# Fitting a minibinder to a glyoxalase-family protein

A tryptophan on a β-strand is the most distinctive residue of this binding site, which is formed by strands and loops of a glyoxalase/bleomycin resistance protein/dioxygenase.

Target sequence: MNKVVHFEIPFDDESRAQKFYQDVFGWQITKFPEMDYYLATTTPSDENMKPKEPGAINGGLLKKDPTGEHPVIVIDVPSVDEHISKVESAGGKTIMPKIQVGDFGLYARVADTEGNVIGIWQTLKAC

Starting binder, a helical design of 87 residues: GSSFSPDEVAAIFIGILPKFRKLLYNEEKYEKILKSDSPEAKEVLKFMVDIFEKNKDVLYDYFKNRGLDGFSKEEFEEAIEKLKKYQ

Backbone model:
Amino acid sequence: MNKVVHFEIPFDDESRAQKFYQDVFGWQITKFPEMDYYLATTTPSDENMKPKEPGAINGGLLKKDPTGEHPVIVIDVPSVDEHISKVESAGGKTIMPKIQVGDFGLYARVADTEGNVIGIWQTLKAC
Amino acid sequence: GSSFSPDEVAAIFIGILPKFRKLLYNEEKYEKILKSDSPEAKEVLKFMVDIFEKNKDVLYDYFKNRGLDGFSKEEFEEAIEKLKKYQ
Repeated sequence: MNKVVHFEIPFDDESRAQKFYQDVFGWQITKFPEMDYYLATTTPSDENMKPKEPGAINGGLLKKDPTGEHPVIVIDVPSVDEHISKVESAGGKTIMPKIQVGDFGLYARVADTEGNVIGIWQTLKAC
Repeated sequence: GSSFSPDEVAAIFIGILPKFRKLLYNEEKYEKILKSDSPEAKEVLKFMVDIFEKNKDVLYDYFKNRGLDGFSKEEFEEAIEKLKKYQ
């Protein structure tokens, strides 16, 4: 089974979105320096920003635009190349082919059979 | 320098990719970020330049296919080279 490890929630107004998730769900929202991106901590996390509770995930809030208009989950996979093939064989399609993200991992965006865009991530360098 | 966890790396990349695309063709608007002396801002810029340089064909096609194609392939590549100057 491949687990969900991350999520992204797009916003139009940063203060409004930040306040909503802080007030309604008690999330910690931290602005990433020099960017319109916010780390969303949904549960107590360790010094490496990993959730301490099994099954919990952290995520981000980001400015909405045409490449990111809807919430996206990110699923951890052992191989992005193999899962792209599985996605396409199962009736999905590739939205953004595999890219390398530093030395940390590989990332792609795919669509499921329903047209929902999701991310798939392969870790190359664990912290 | 600061380091990032794998979750933070994924979040940074996913979250700033659209903004960084806009930065590539509107240097004047984003000059404050580009010229920041902040170690964090410098690390982010270096990271983003690396991502764009390593994946430029994929990212160009992705932006073009999403209707975000107000620049040529040559302009996209030239913008990446300009950003290297701020590292």

Every structure and binding effect here is a computed estimate, and none has been measured. Mutations are always in the binder, and each mutant is compared with the running best, initially the starting binder.

## Mutant 1

Q: Should Ala10→Met bind the target worse than the running best?

A: No, it is predicted to bind better and becomes the running best. On the binder's first helix, alanine touches only target Trp121. Methionine also reaches target His6, Val74 and Tyr107, so its flexible, nonpolar chain probably fills space left empty against the strands.

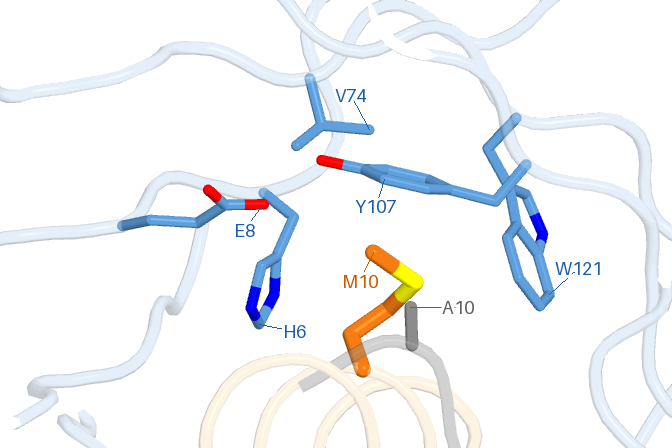
Ala10→Met, old side chain gray and new orange, with target His6, Val74, Tyr107 and Trp121 in blue. Only one of the repeated predictions is pictured each time, with dashes for its possible hydrogen bonds; the description keeps to bonds found in a majority of the models.

## Mutant 2

Q: True or false: Pro6→Phe + Asp7→Glu weakens predicted binding.

A: False, predicted binding strengthens, and both mutations carry forward. Early in the first helix, proline only grazes target Asn48 and Cys127, whereas phenylalanine lies against Val5, His6 and Trp121. Glu7 keeps aspartate's hydrogen bond to target His6, loses the one to Asn58, and rests against Met49 and Asn58. Aromatic packing may explain the gain, but neither mutation is tested alone.

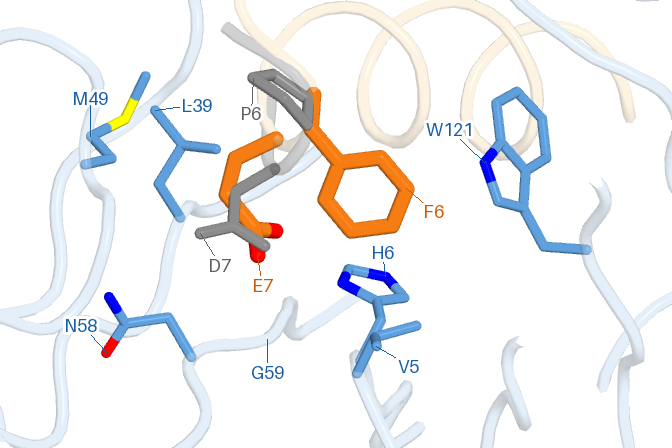
Pro6→Phe + Asp7→Glu beside target Val5, His6, Met49, Asn58 and Trp121.

## Mutant 3

Q: Say we introduce Ile14→Met + Leu59→Lys + Phe63→Glu. Gain, loss or no real change?

A: A large predicted loss, so the running best stays. Met14 meets the same target residues as isoleucine: Glu8, Tyr37 and Tyr107. On the third helix, Lys59 gives up target Ile99 and Glu63 gives up Thr67, while binder Asp50 ends up near the like-charged target Asp103. Replacing two hydrophobic side chains with charges may unsettle this helix.

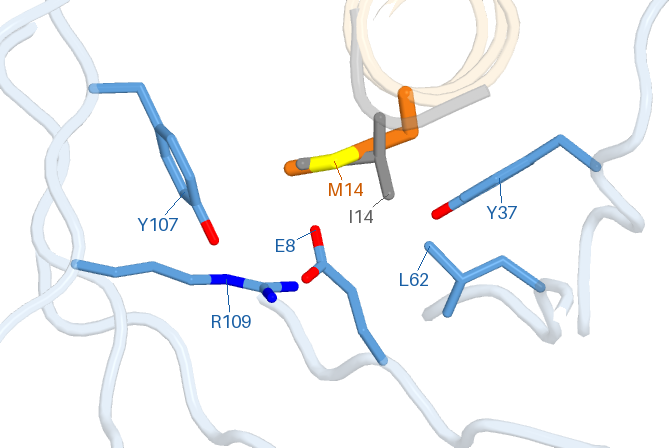
Ile14→Met beside target Glu8, Tyr37 and Tyr107.

## Mutant 4

Q: Ser5→Asn: keep or toss, binding-wise?

A: Either, since predicted binding is about the same; serine stays. This loop residue already touches target Asn48, and asparagine adds a hydrogen bond to its backbone. Such a bond may do little more than replace one to water.

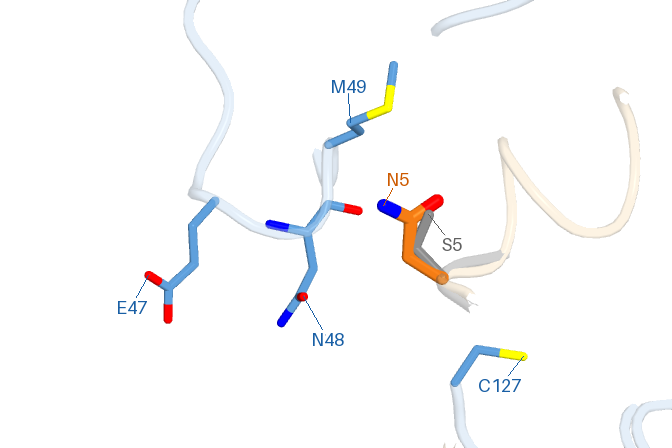
Ser5→Asn beside target Asn48 and Met49.

## Mutant 5

Q: Would Phe13→Leu + Pro18→Arg + Lys19→Gln bind worse than the running best?

A: No, it is expected to bind better, and all three first-helix mutations carry forward. Proline merely touches target Asp65. Arginine forms salt bridges with target Glu8 and Asp65, hydrogen-bonds to the backbone of Lys63 and Gly68, and lies against Leu62.

Leu13 keeps target Val101 and Tyr107 but releases Ile99. Gln19 trades contact with target Met35 for a hydrogen bond to the Asp36 backbone. Arginine's match to the acidic patch is a plausible cause, though the credit is shared.

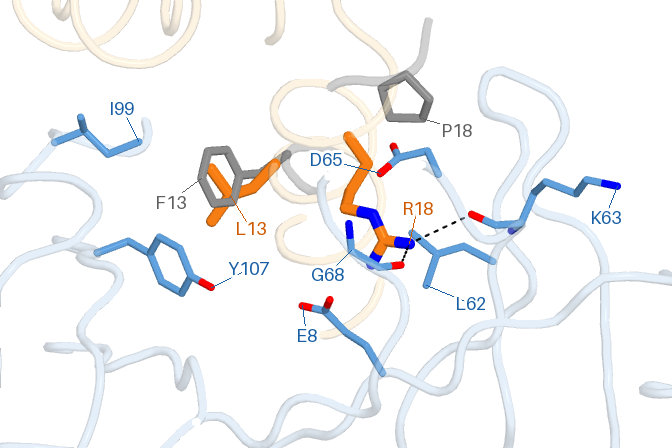
Phe13→Leu + Pro18→Arg with target Glu8, Lys63, Asp65, Gly68 and Tyr107.

## Mutant 6

Q: True or false: Ser38→Asn + Glu40→Ile makes a weaker binder.

A: False, predicted binding barely shifts, and neither is kept. Loop position 38 has no lasting target contact with either side chain. Glu40, on the third helix, only brushes target Glu34, and isoleucine loses even that. Both seem peripheral.

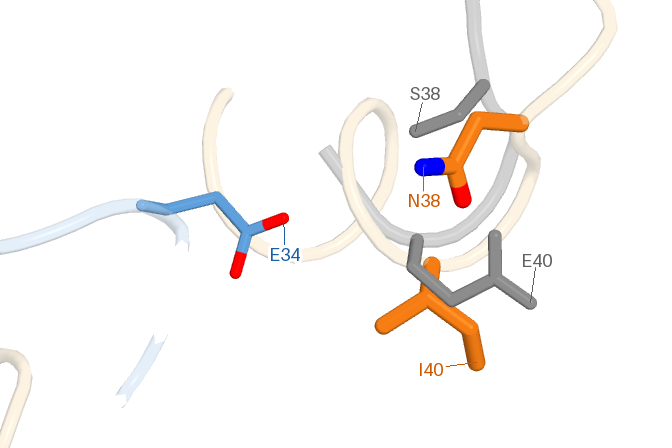
Ser38→Asn + Glu40→Ile with target Glu34.

## Mutant 7

Q: Suppose we make Glu7→Met + Ile33→Leu. Gain, loss or no real change?

A: No real change is predicted, so the running best stays. Met7 loses the hydrogen bond to target His6 but adds Leu39 to its contacts with Met49 and Asn58, perhaps an even trade. On the second helix, Leu33 touches target Glu34 as isoleucine does.

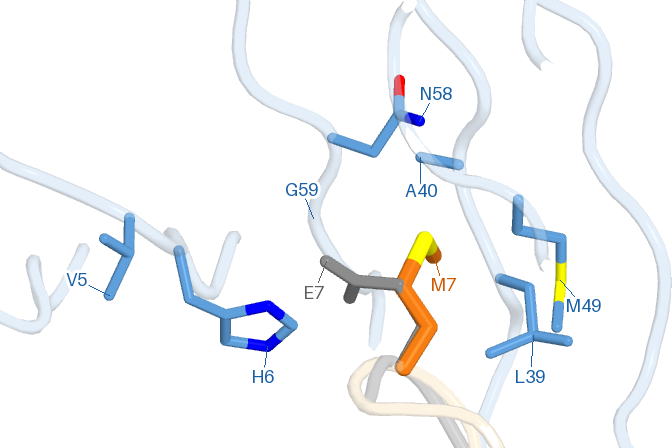
Glu7→Met beside target His6, Leu39, Met49 and Asn58.

## Mutant 8

Q: Phe6→Lys + Asn55→Tyr: keep or toss?

A: Toss; predicted binding is far worse, and the binder cannot be placed reliably. In the running best, Phe6 covers target Val5, His6 and Trp121. Asn55, on the third helix, touches target Ile99 and hydrogen-bonds to the Gln100 backbone. A charge on the former patch or a bulky ring at the latter could be responsible.

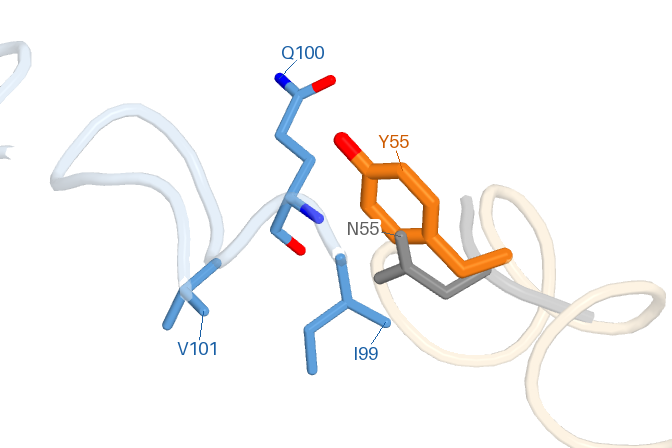
Asn55→Tyr, overlaid on the earlier design's pose, with target Ile99, Gln100 and Val101.

## Mutant 9

Q: Should we expect Glu8→Ile + Phe47→Leu + Asn65→Lys to bind worse than the running best?

A: No, the prediction is about the same, and none is kept. Binder Ile8 adds target Leu39 to glutamate's contacts with Phe32 and Met49. On the third helix, Leu47 retains target Phe104 but loses Val101 and Gly102. Position 65 makes no stable contact either way. Small gains and losses may cancel.

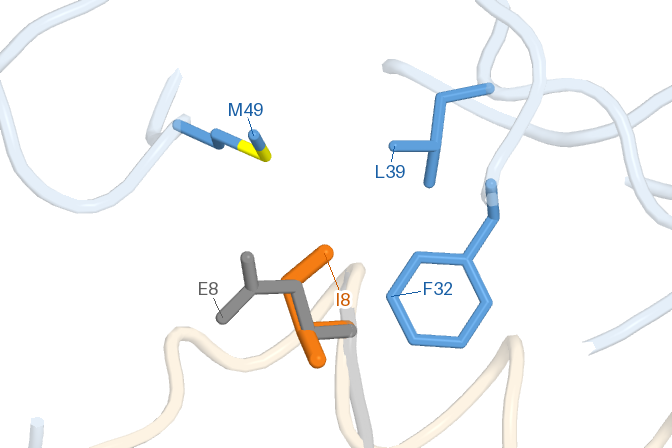
Binder Glu8→Ile beside target Phe32, Leu39 and Met49.

## Mutant 10

Q: True or false: Ser5→Asn + Ile14→Ser + Glu40→Ile weakens binding.

A: False, modelled binding hardly moves, and the running best stays. Ser14 still touches target Tyr37 and replaces packing against Glu8 with a hydrogen bond, which may offset its smaller size. Asn5 again bonds to the target's Asn48 backbone, and Ile40 rests against Glu34.

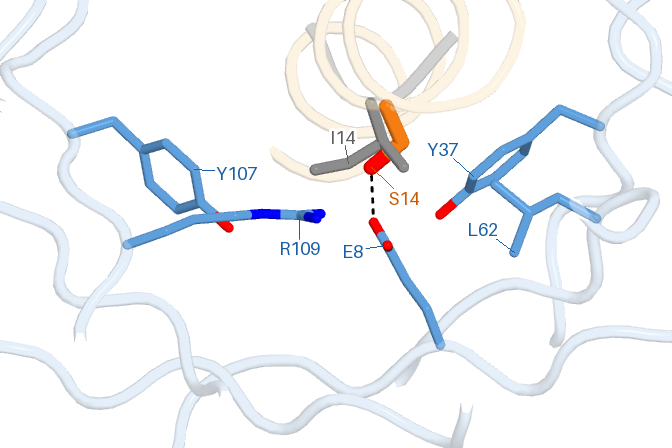
Ile14→Ser with target Glu8 and Tyr37.

## Mutant 11

Q: Say we build Ser5→Asn + Ile14→Ser + Ile80→Val. Gain, loss or no real change?

A: No real change in predicted binding, so none carries forward. Ser14 repeats its hydrogen bond to target Glu8, suggesting that a small polar residue is acceptable here. Asn5 touches target Asn48 without a hydrogen bond. Position 80, on the fourth helix, stays off the interface.

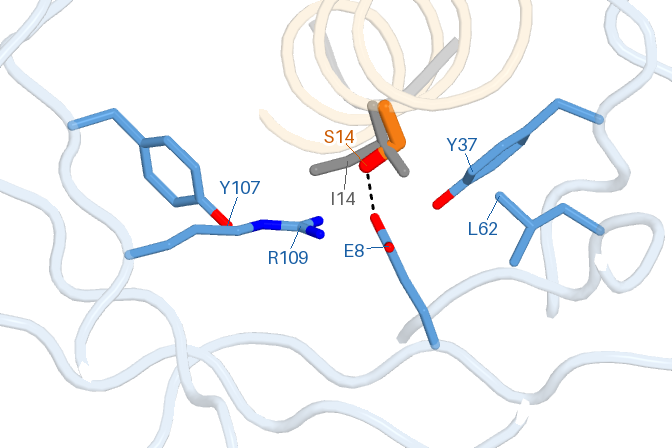
Ile14→Ser among target Glu8, Tyr37, Leu62 and Tyr107.

## Mutant 12

Q: Ser38→Asn: keep or toss?

A: Either; binding is predicted to be essentially unaffected, and serine stays. Neither side chain holds a target contact, so this polar loop swap probably has little to act on.

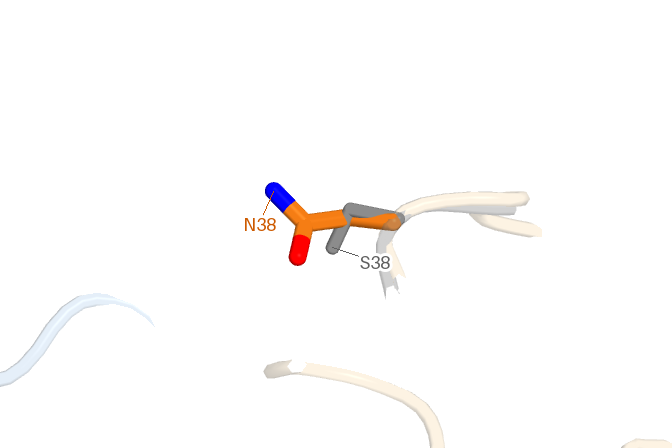
Ser38→Asn, with no target residue near enough to draw.

## Mutant 13

Q: Is Ile14→His + Leu59→Ala likely to bind worse than the running best?

A: Yes, it is predicted to be far worse and is dropped. His14 keeps target Glu8 and Tyr37, hydrogen-bonds to Glu8, and adds Leu62 and Tyr107. Ala59 loses leucine's faint contacts with target Met96 and Ile99.

These contacts do not explain such a drop. Histidine may crowd its site, or Leu59 may support the binder's fold. Mutant 3 also changes both positions, so the explanations cannot be separated.

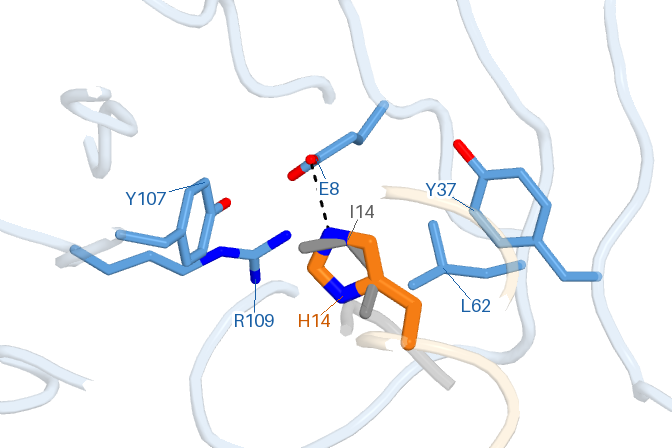
Ile14→His beside target Glu8, Tyr37, Leu62 and Tyr107.

## Mutant 14

Q: True or false: Ile12→Leu + Arg18→Lys + Val44→Pro makes a weaker binder.

A: True, predicted binding weakens, and the running best stays. Lys18 keeps the salt bridge to target Asp65 but loses Glu8 and the backbone bonds to Lys63 and Gly68. Leu12 preserves contact with target Phe32 and Met35, while Pro44 loses Phe32. Lysine's narrower hydrogen-bonding reach may matter, as may a proline distorting the third helix.

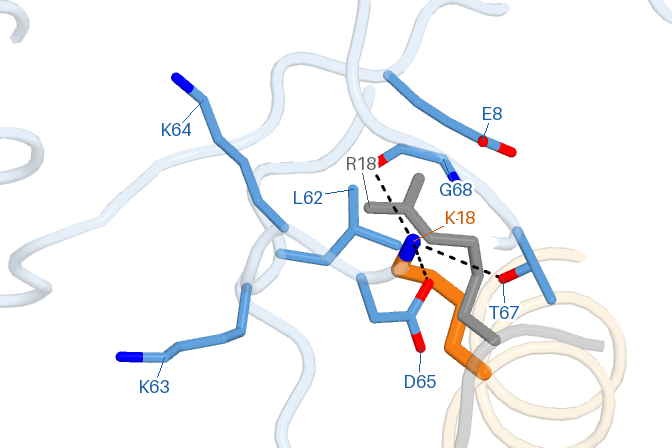
Arg18→Lys with target Glu8, Lys63, Asp65 and Gly68.

## Mutant 15

Q: Suppose we introduce Met10→Gln + Leu13→Val + Tyr62→Arg. Gain, loss or no real change?

A: A large predicted loss, with no dependable binding position, so it is dropped. In the running best, Met10 contacts target His6, Val74 and Trp121, Leu13 meets Val101 and Tyr107, and Tyr62 lies on Ile95 and Met96. Making these side chains more polar, shorter and charged, respectively, could each spoil largely hydrophobic packing.

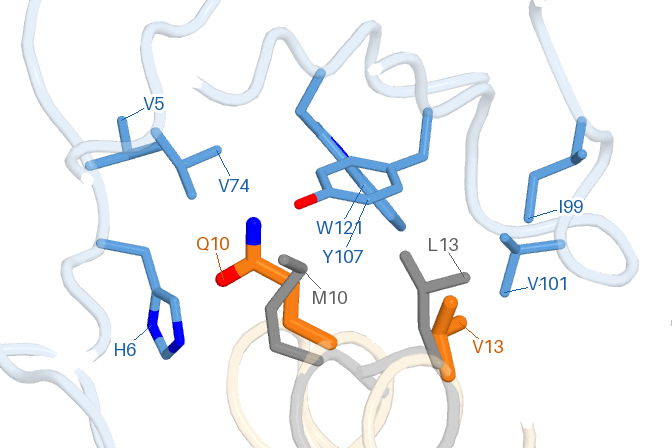
Met10→Gln + Leu13→Val with target Val74, Val101, Tyr107 and Trp121.

## Mutant 16

Q: Met48→Trp + Asn55→Leu: keep or toss?

A: Toss; computed binding is far worse, and the binder's placement is uncertain. Met48, on the third helix, normally touches target Met35, where tryptophan may be too large. Leucine's side chain cannot replace Asn55's hydrogen bond to the target's Gln100 backbone. Mutant 8 also loses Asn55, but neither isolates it.

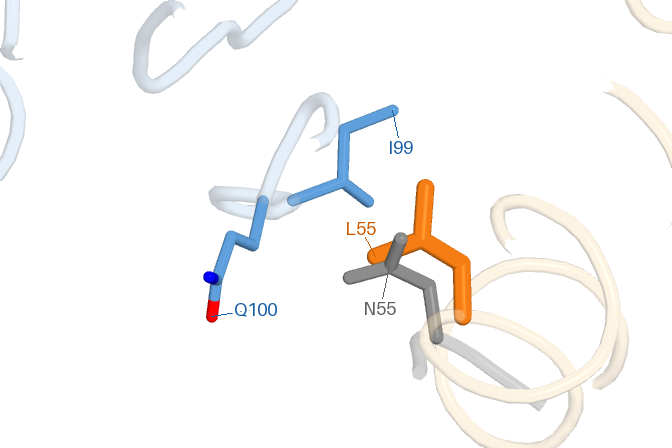
Asn55→Leu, overlaid on the earlier design's pose, with target Ile99 and Gln100.

## Mutant 17

Q: Should Phe4→Leu bind worse than the running best?

A: No, it is predicted to bind about the same, and phenylalanine stays. In the binder's opening loop, Phe4 rests on target Phe104, which leucine only skims. This aromatic contact appears to contribute little.

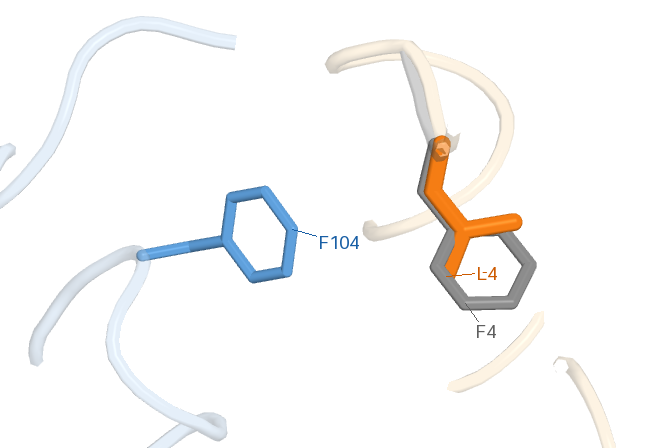
Phe4→Leu beside target Phe104.

## What does this target want?

The overall best is mutant 5, carrying Pro6→Phe + Asp7→Glu + Ala10→Met + Phe13→Leu + Pro18→Arg + Lys19→Gln. It is predicted to bind far better than the starting binder, with a confidently modelled interface.

Final sequence: GSSFSFEEVMAILIGILRQFRKLLYNEEKYEKILKSDSPEAKEVLKFMVDIFEKNKDVLYDYFKNRGLDGFSKEEFEEAIEKLKKYQ

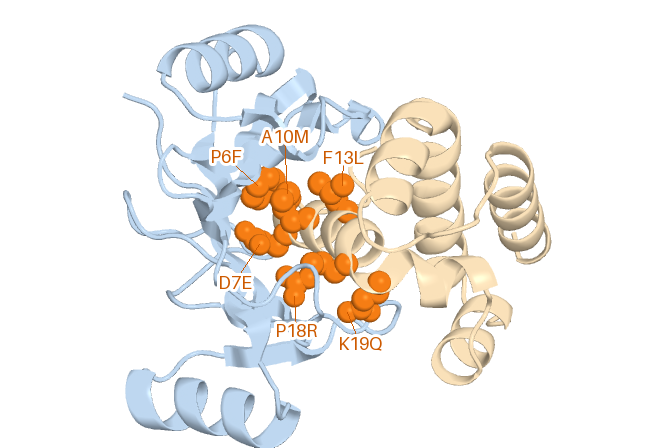
The final complex, target pale blue and binder pale orange, with side chains changed from the start as orange spheres.

The predictions favor a first helix that presents hydrophobic side chains to the target's strands: Phe6 and Met10 around Trp121, and Leu13 against Val101 and Tyr107. They also favor Arg18 bridging target Glu8 and Asp65. Only Met10's benefit is shown in isolation.

On the third helix, they favor keeping Asn55 for the target's Gln100 backbone, Tyr62 against Ile95 and Met96, and hydrophobic residues at 48, 59 and 63. Binder positions 4, 5, 38 and 40 tolerate the swaps tried, and 14 accepts serine.

Judging from combined mutations, the changes to avoid are a charge at 6, a polar residue at 10, larger side chains at 14 or 48, proline at 44, and loss of Arg18, Asn55 or Leu59.